The site on this target, a RelE/StbE-family mRNA interferase toxin from Acidobacteriota, posed a mixed chemical problem. A binder had to cover greasy and aromatic helical side chains set among histidines and charged groups, while also meeting an arginine-bearing strand.

Target sequence: MKRIRWAAAAADDLEAIHDYLQKHYPASTKSTIHRLYDAARSLRRMPYRGRTGVTEGTRELVLAPLPYIIVYAVEQDVIHVFRVLHAAQDWQ

Starting nanobody (VHH): QVQLQESGGGLVQPGGSLRLSCAASGRTSELDFMGWFRQAPGKGREFVASILIIDDSTDYTDSVKGRFTISRDNAKNTMYLQMNNLKPEDTATYYCARAEPGYLAEEPSDITHWGQGTQVTVSS

Folding the sequences together gives this model.
Amino acid sequence: MKRIRWAAAAADDLEAIHDYLQKHYPASTKSTIHRLYDAARSLRRMPYRGRTGVTEGTRELVLAPLPYIIVYAVEQDVIHVFRVLHAAQDWQ
Amino acid sequence: QVQLQESGGGLVQPGGSLRLSCAASGRTSELDFMGWFRQAPGKGREFVASILIIDDSTDYTDSVKGRFTISRDNAKNTMYLQMNNLKPEDTATYYCARAEPGYLAEEPSDITHWGQGTQVTVSS
């Protein structure tokens, strides 16, 4: 099973998402964070379930109906999570 | 700065129980995972259990499922490991661990902060 490594930018994205949810949707913060972690964790078993990403060498795991996309790459022993983006920002 | 302090280790007979505690101080984030690792003589540190602070969801290594329970008391900023039906192969130094946001606390390389360790010895 592959390891998961988060880039600093992805960890920052997660903190920003948490802060936003606490302010605007406090009742859903715990479940949303849990689902983000679960989705990332699923990549250990199914590393290619995400679609091919906009940036060469990346993939995107779309978490619909949640408005989030996990941008990642698959290496030999590691899943690298680069960003967790809000869906409205995903064309970049 | 995060500081972790374990307690509760000791000598116990096979089939016995122990409860380990890990008191945390300093800055913590509810996005963090915390966990327990153990190290038997001559081996590397191995994952035992983890807990996600925000919702207390848990994971365990297969050899301890059904025997060990990880939990937290958020008010005391303390994590616990209840160890039941202890076996000689559970003998190890047990370490409290904390990972940064995004890291699952399931590999030693995920861990940014370690406690000093507490010895658990299971022998008749």

Residues are numbered sequentially along each chain, not by an antibody scheme. All structures and outcomes here were computed rather than measured, and real binding may differ. Each mutant carried one swap and was compared with the baseline, the best design up to that point.

## Mutant 1: Asp55Ser

The binder's Asp55, in CDR2, lay against the target's His34 and hydrogen-bonded to it. With Asp55Ser, predicted binding went down. Serine still touched His34 but made no hydrogen bond, suggesting that its short hydroxyl was a poor substitute for the carboxylate.

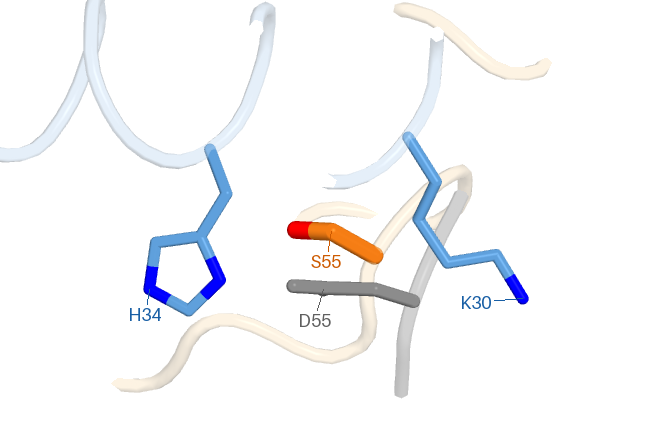
Asp55Ser near the target's Lys30 and His34, with the old side chain gray, the new one orange and target residues blue. Each close-up shows one of several predicted models, with close polar atoms joined by dashes; only those that persist from model to model count as bonds in the text.

## Mutant 2: Ser57Phe

Ser57 in CDR2 only grazed the target's His34. Carrying Ser57Phe, the binder formed a modelled interaction far weaker than the baseline's. No reliable pose emerged, so the cause is uncertain, but a bulky ring may not have fitted at this polar margin.

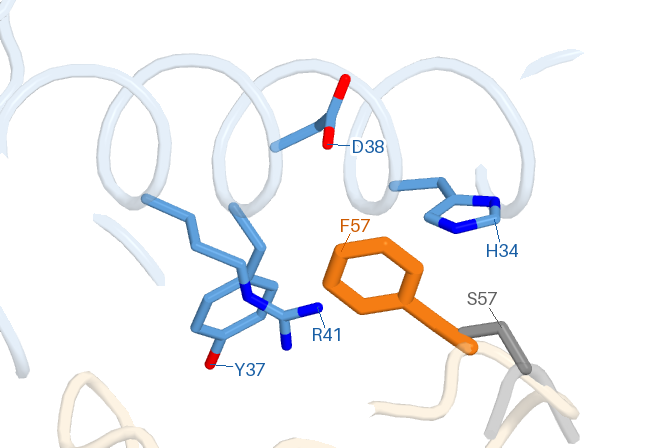
Ser57Phe with the target's His34, Tyr37, Asp38 and Arg41.

## Mutant 3: Asp55Gly

This swap removed the CDR2 side chain that bonded to the target's His34. The model suggested that Asp55Gly severely hindered recognition, and it could not place the binder with confidence. Serine had at least kept touching the histidine; glycine offered no side chain and may also have loosened the loop.

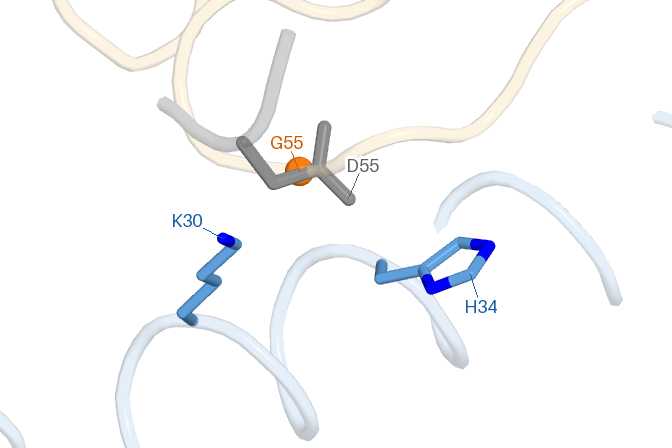
Asp55Gly beside the target's Lys30 and His34.

## Mutant 4: Ile54Leu

Ile54 in CDR2 rested on the target's Lys30 and Ile33. Predicted binding fell with Ile54Leu. Leucine kept both partners and the binder's Asp55 gained contact with Lys30, but Tyr103 in CDR3 lost its hydrogen bond to the backbone of the target's Trp6. Moving the side-chain branch may have shifted how the whole binder sat.

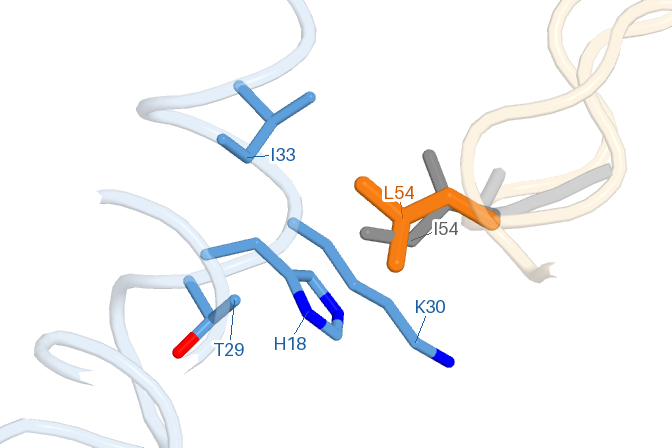
Ile54Leu among the target's His18, Thr29, Lys30 and Ile33.

## Mutant 5: Leu52Arg

Leu52 in CDR2 leaned on the target's Tyr37. With Leu52Arg, the computed interaction was weaker than the baseline's. Arginine kept that contact, hydrogen-bonded to the target's His34 and formed a salt bridge with Asp38, while the binder's Asp59 paired with the target's Arg41. However, the binder's Leu31 left the target's Leu14, and the Tyr103 bond to the Trp6 backbone disappeared. The new polar links apparently did not repay these losses.

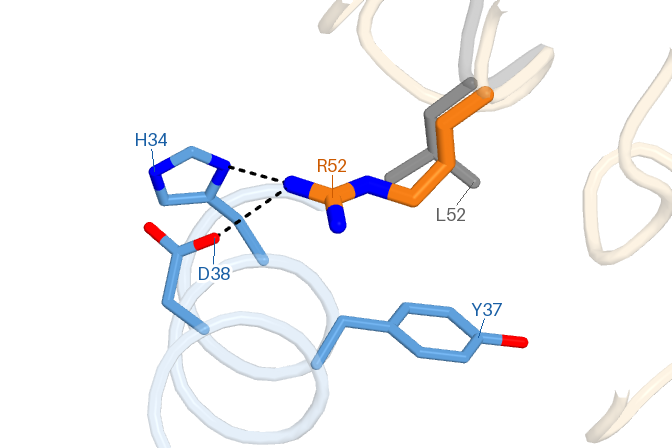
Leu52Arg with the target's His34, Tyr37 and Asp38.

## Mutant 6: Leu52Ile

Here the same leucine on the target's Tyr37 was exchanged for its isomer. The model indicated that Leu52Ile greatly impaired recognition, leaving no trustworthy pose. Leucine and arginine are both unbranched at the beta carbon, so isoleucine's branch next to the backbone may have been hard to accommodate.

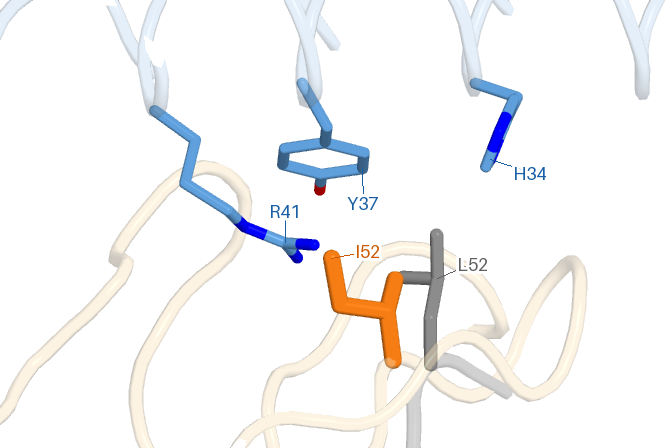
Leu52Ile near the target's His34, Tyr37 and Arg41.

## Mutant 7: Gly102Pro

Gly102 in CDR3 used its backbone to hydrogen-bond with the target's Trp6 and Tyr37. Binding was predicted to drop with Gly102Pro. Proline touched the target's Trp6 and Ala11, but the glycine's bonds vanished, as did the bond from neighbouring Tyr103 to Trp6. Proline lacks an amide hydrogen and restricts the backbone, which probably spoiled this close pairing.

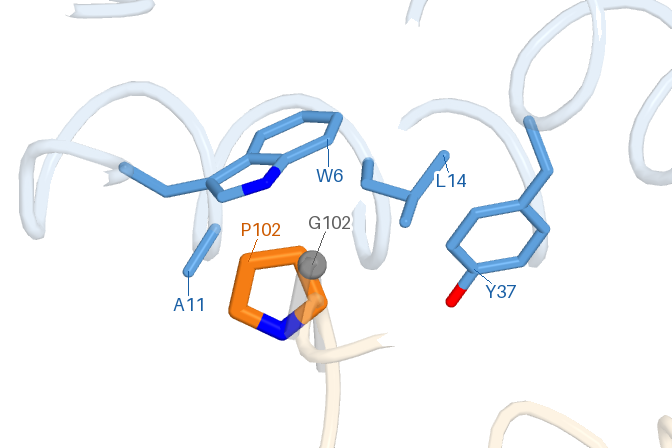
Gly102Pro with the target's Trp6, Ala11, Leu14 and Tyr37.

## Mutant 8: Ile54Glu

This swap put an acid where the binder's Ile54 met the target's Lys30 and Ile33. The Ile54Glu binder had a far weaker predicted interaction than the baseline, with no dependable pose. Although lysine is positively charged, the useful surface here was probably its hydrocarbon stem together with Ile33, a poor setting for a carboxylate.

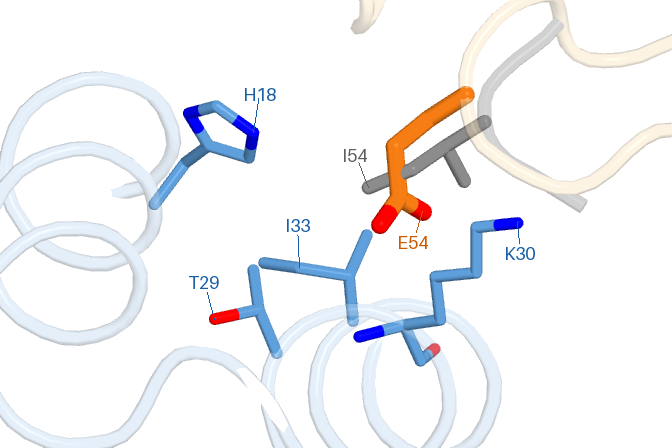
Ile54Glu among the target's His18, Thr29, Lys30 and Ile33.

## Mutant 9: Gly102Asp

The CDR3 glycine bonded to the target's Trp6 and Tyr37 was next given a charged side chain. In the model, Gly102Asp badly hindered recognition, and the binder's placement was uncertain. Taken with proline, this suggested that the close backbone approach left little room for a side chain, especially one that needs water around it.

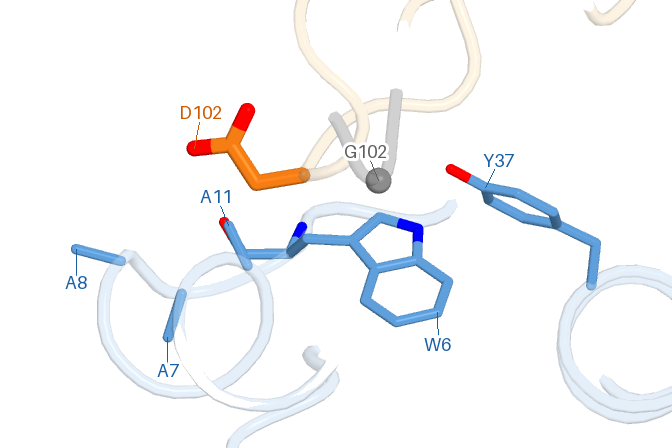
Gly102Asp with the target's Trp6, Ala7, Ala8, Ala11 and Tyr37.

## Mutant 10: Leu31Tyr

Leu31 in CDR1 nestled among the target's Leu14, Glu15, His18 and Ile33, and its backbone hydrogen-bonded to Tyr37. Predicted binding went down sharply with Leu31Tyr. No credible pose was found; the long, rigid phenol was probably too large for the hollow that leucine filled.

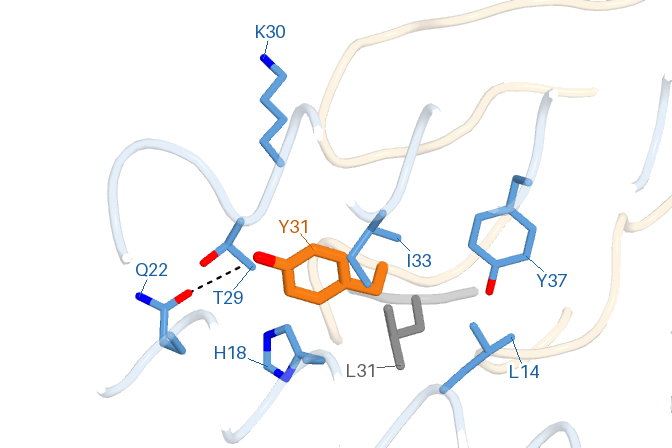
Leu31Tyr with the target's Leu14, His18, Gln22, Thr29, Lys30, Ile33 and Tyr37.

## Mutant 11: Glu30Arg

Glu30 in CDR1 lay along the target's His18 and hydrogen-bonded to it. Carrying Glu30Arg, the binder made a weaker modelled interaction than the baseline. It adopted a different pose, in which arginine formed a salt bridge with the target's Glu15. That pairing apparently did not make up for leaving His18 and the original arrangement.

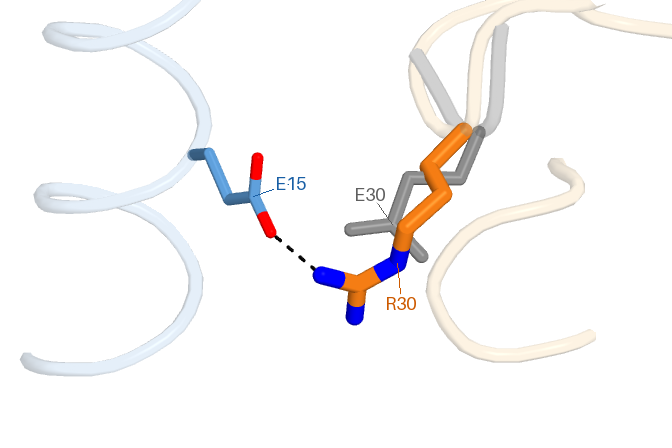
Glu30Arg and the target's Glu15, with the old binder laid onto the new pose.

## Mutant 12: Ala99Ser

Ala99, near the beginning of CDR3, had no lasting contact with the target. The model suggested that Ala99Ser enhanced recognition, and this mutant became the baseline. Serine made no steady contact either, so the interface did not explain the gain. Its hydroxyl might have helped to support the loop from within.

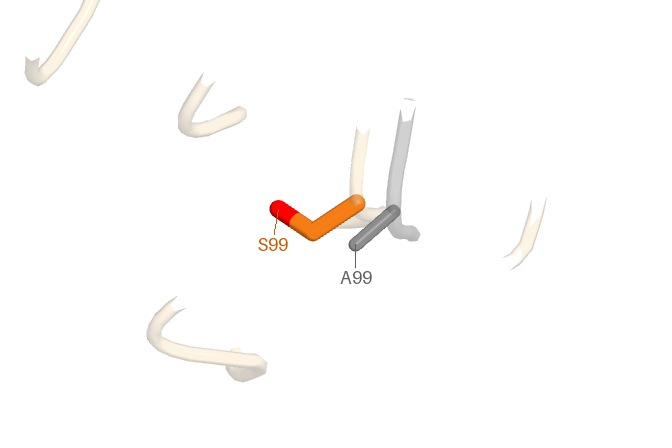
Ala99Ser, with no target residue close enough to be drawn.

## Mutant 13: Glu30Ser

On the baseline containing Ser99, the binder's Glu30 still bonded to the target's His18. With Glu30Ser, computed binding declined. Serine merely brushed the histidine and made no hydrogen bond. Together with arginine, this pointed to a need for both glutamate's reach and its ability to accept a hydrogen bond.

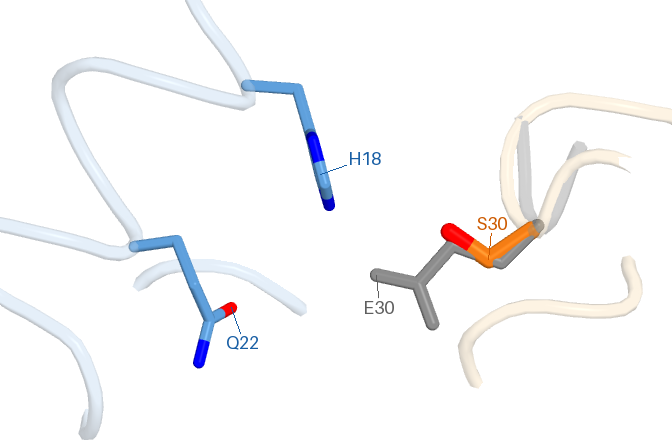
Glu30Ser near the target's His18 and Gln22.

## Mutant 14: Leu31Ala

This swap shortened the CDR1 leucine lodged among the target's Leu14, Glu15, His18 and Ile33. With Leu31Ala, the expected interaction was much weaker than the baseline's, and the model settled on no convincing pose. Alanine presumably left empty the hollow that tyrosine had overfilled.

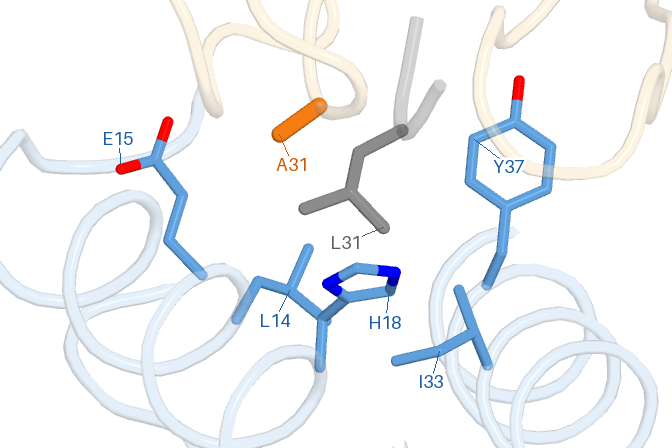
Leu31Ala with the target's Leu14, Glu15, His18, Ile33 and Tyr37.

## Mutant 15: Ile54Met

The binder's Ile54, on the target's Lys30 and Ile33, was replaced by an unbranched nonpolar residue. The model indicated that Ile54Met improved recognition, so it joined Ser99 in the baseline. Methionine kept both partners. Elsewhere, the binder's Ser29 gained a hydrogen bond to the target's Glu15, Ser109 met Arg3, and Asp110 formed a salt bridge with Arg44, while Leu52 came off Tyr37. Methionine's flexibility may have let the binder settle in a way that neither branched isomer allowed.

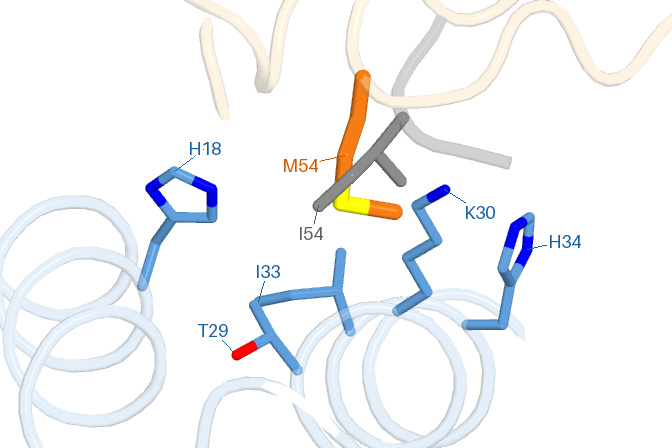
Ile54Met among the target's His18, Thr29, Lys30, Ile33 and His34.

## Mutant 16: Met54His

The binder's Met54 now covered the target's Lys30 and Ile33. Predicted binding fell steeply with Met54His, and no pose could be trusted. Like glutamate, histidine brought polarity to a largely hydrocarbon patch, and its rigid ring probably could not adapt as methionine did.

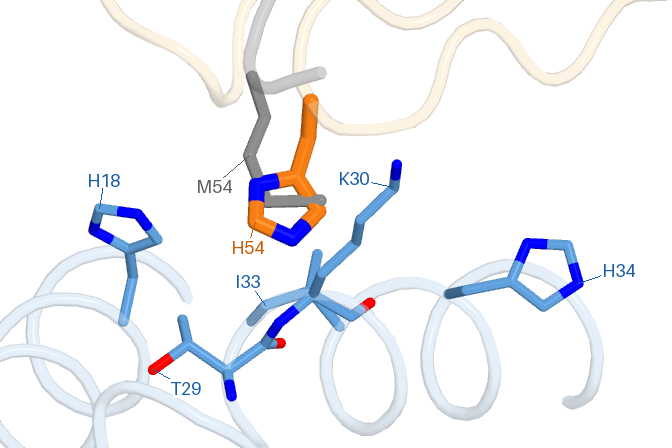
Met54His among the target's His18, Thr29, Lys30, Ile33 and His34.

## Mutant 17: Pro101Val

Pro101 in CDR3 sat against the target's Glu15. The Pro101Val binder formed a far weaker computed interaction than the baseline. Valine touched Ala11 and Leu14 as well as Glu15, the binder's Leu52 returned to Tyr37, and Glu107 met Arg3. But the hydrogen bonds from the binder's Ser29 to Glu15 and from Asp55 to His34 were lost, along with Ser109's contact with Arg3. Proline's stiffness may have mattered more than the extra packing.

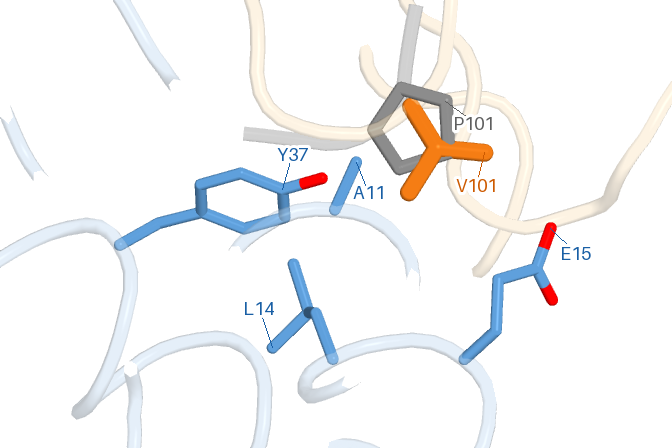
Pro101Val with the target's Ala11, Leu14, Glu15 and Tyr37.

## Mutant 18: Ser109Glu

Ser109 in CDR3 touched the target's Arg3 and hydrogen-bonded through its backbone to Arg5. The model suggested that Ser109Glu hindered recognition. Glutamate preserved both contacts but formed no salt bridge with either arginine, and the binder's Asp110 lost its bridge to the target's Arg44. Adjacent acids may have repelled each other and disturbed the loop.

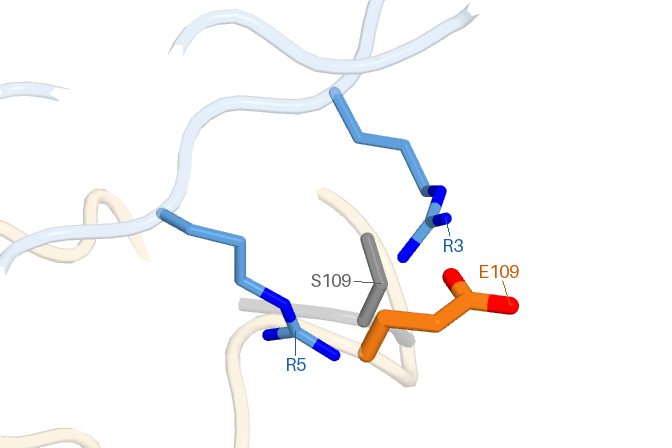
Ser109Glu beside the target's Arg3 and Arg5.

## The overall best design

The best design was Ala99Ser+Ile54Met. It was predicted to bind far better than the starting nanobody, although its modelled interface was only moderately confident.

Final sequence: QVQLQESGGGLVQPGGSLRLSCAASGRTSELDFMGWFRQAPGKGREFVASILIMDDSTDYTDSVKGRFTISRDNAKNTMYLQMNNLKPEDTATYYCARSEPGYLAEEPSDITHWGQGTQVTVSS

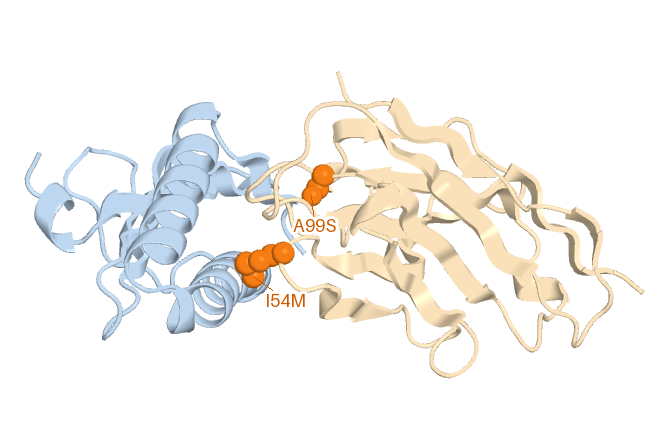
The whole final complex, with the target pale blue, the binder pale orange and side chains that differ from the start as orange spheres.

## What the target wants from a binder

On the helical face, the predictions favored a leucine-sized nonpolar side chain at binder position 31, in the hollow by the target's Leu14 and Ile33, and flexible methionine at 54, over Lys30 and Ile33. They favored acids facing the histidines, with the binder's Glu30 at His18 and Asp55 at His34. Leucine did best of the residues tried at 52, and serine beat phenylalanine at 57.

In CDR3, they favored serine at 99, proline at 101, glycine at 102 and serine at 109, an arrangement that kept the binder's Gly102 and Tyr103 hydrogen-bonded to the target's Trp6. The binder's Phe33 and Leu104 covered the target's Tyr37, while Glu106 paired with Arg41 and Arg44, and Asp110 with Arg44. These residues were never swapped, so their best chemistry remained untested.

The predictions argued against enlarging or shrinking Leu31, polar groups at 54, isoleucine at 52, shortening the acids at 30 and 55, and adding a side chain at 102. They also disfavored new salt bridges or extra packing that came at the cost of established hydrogen bonds.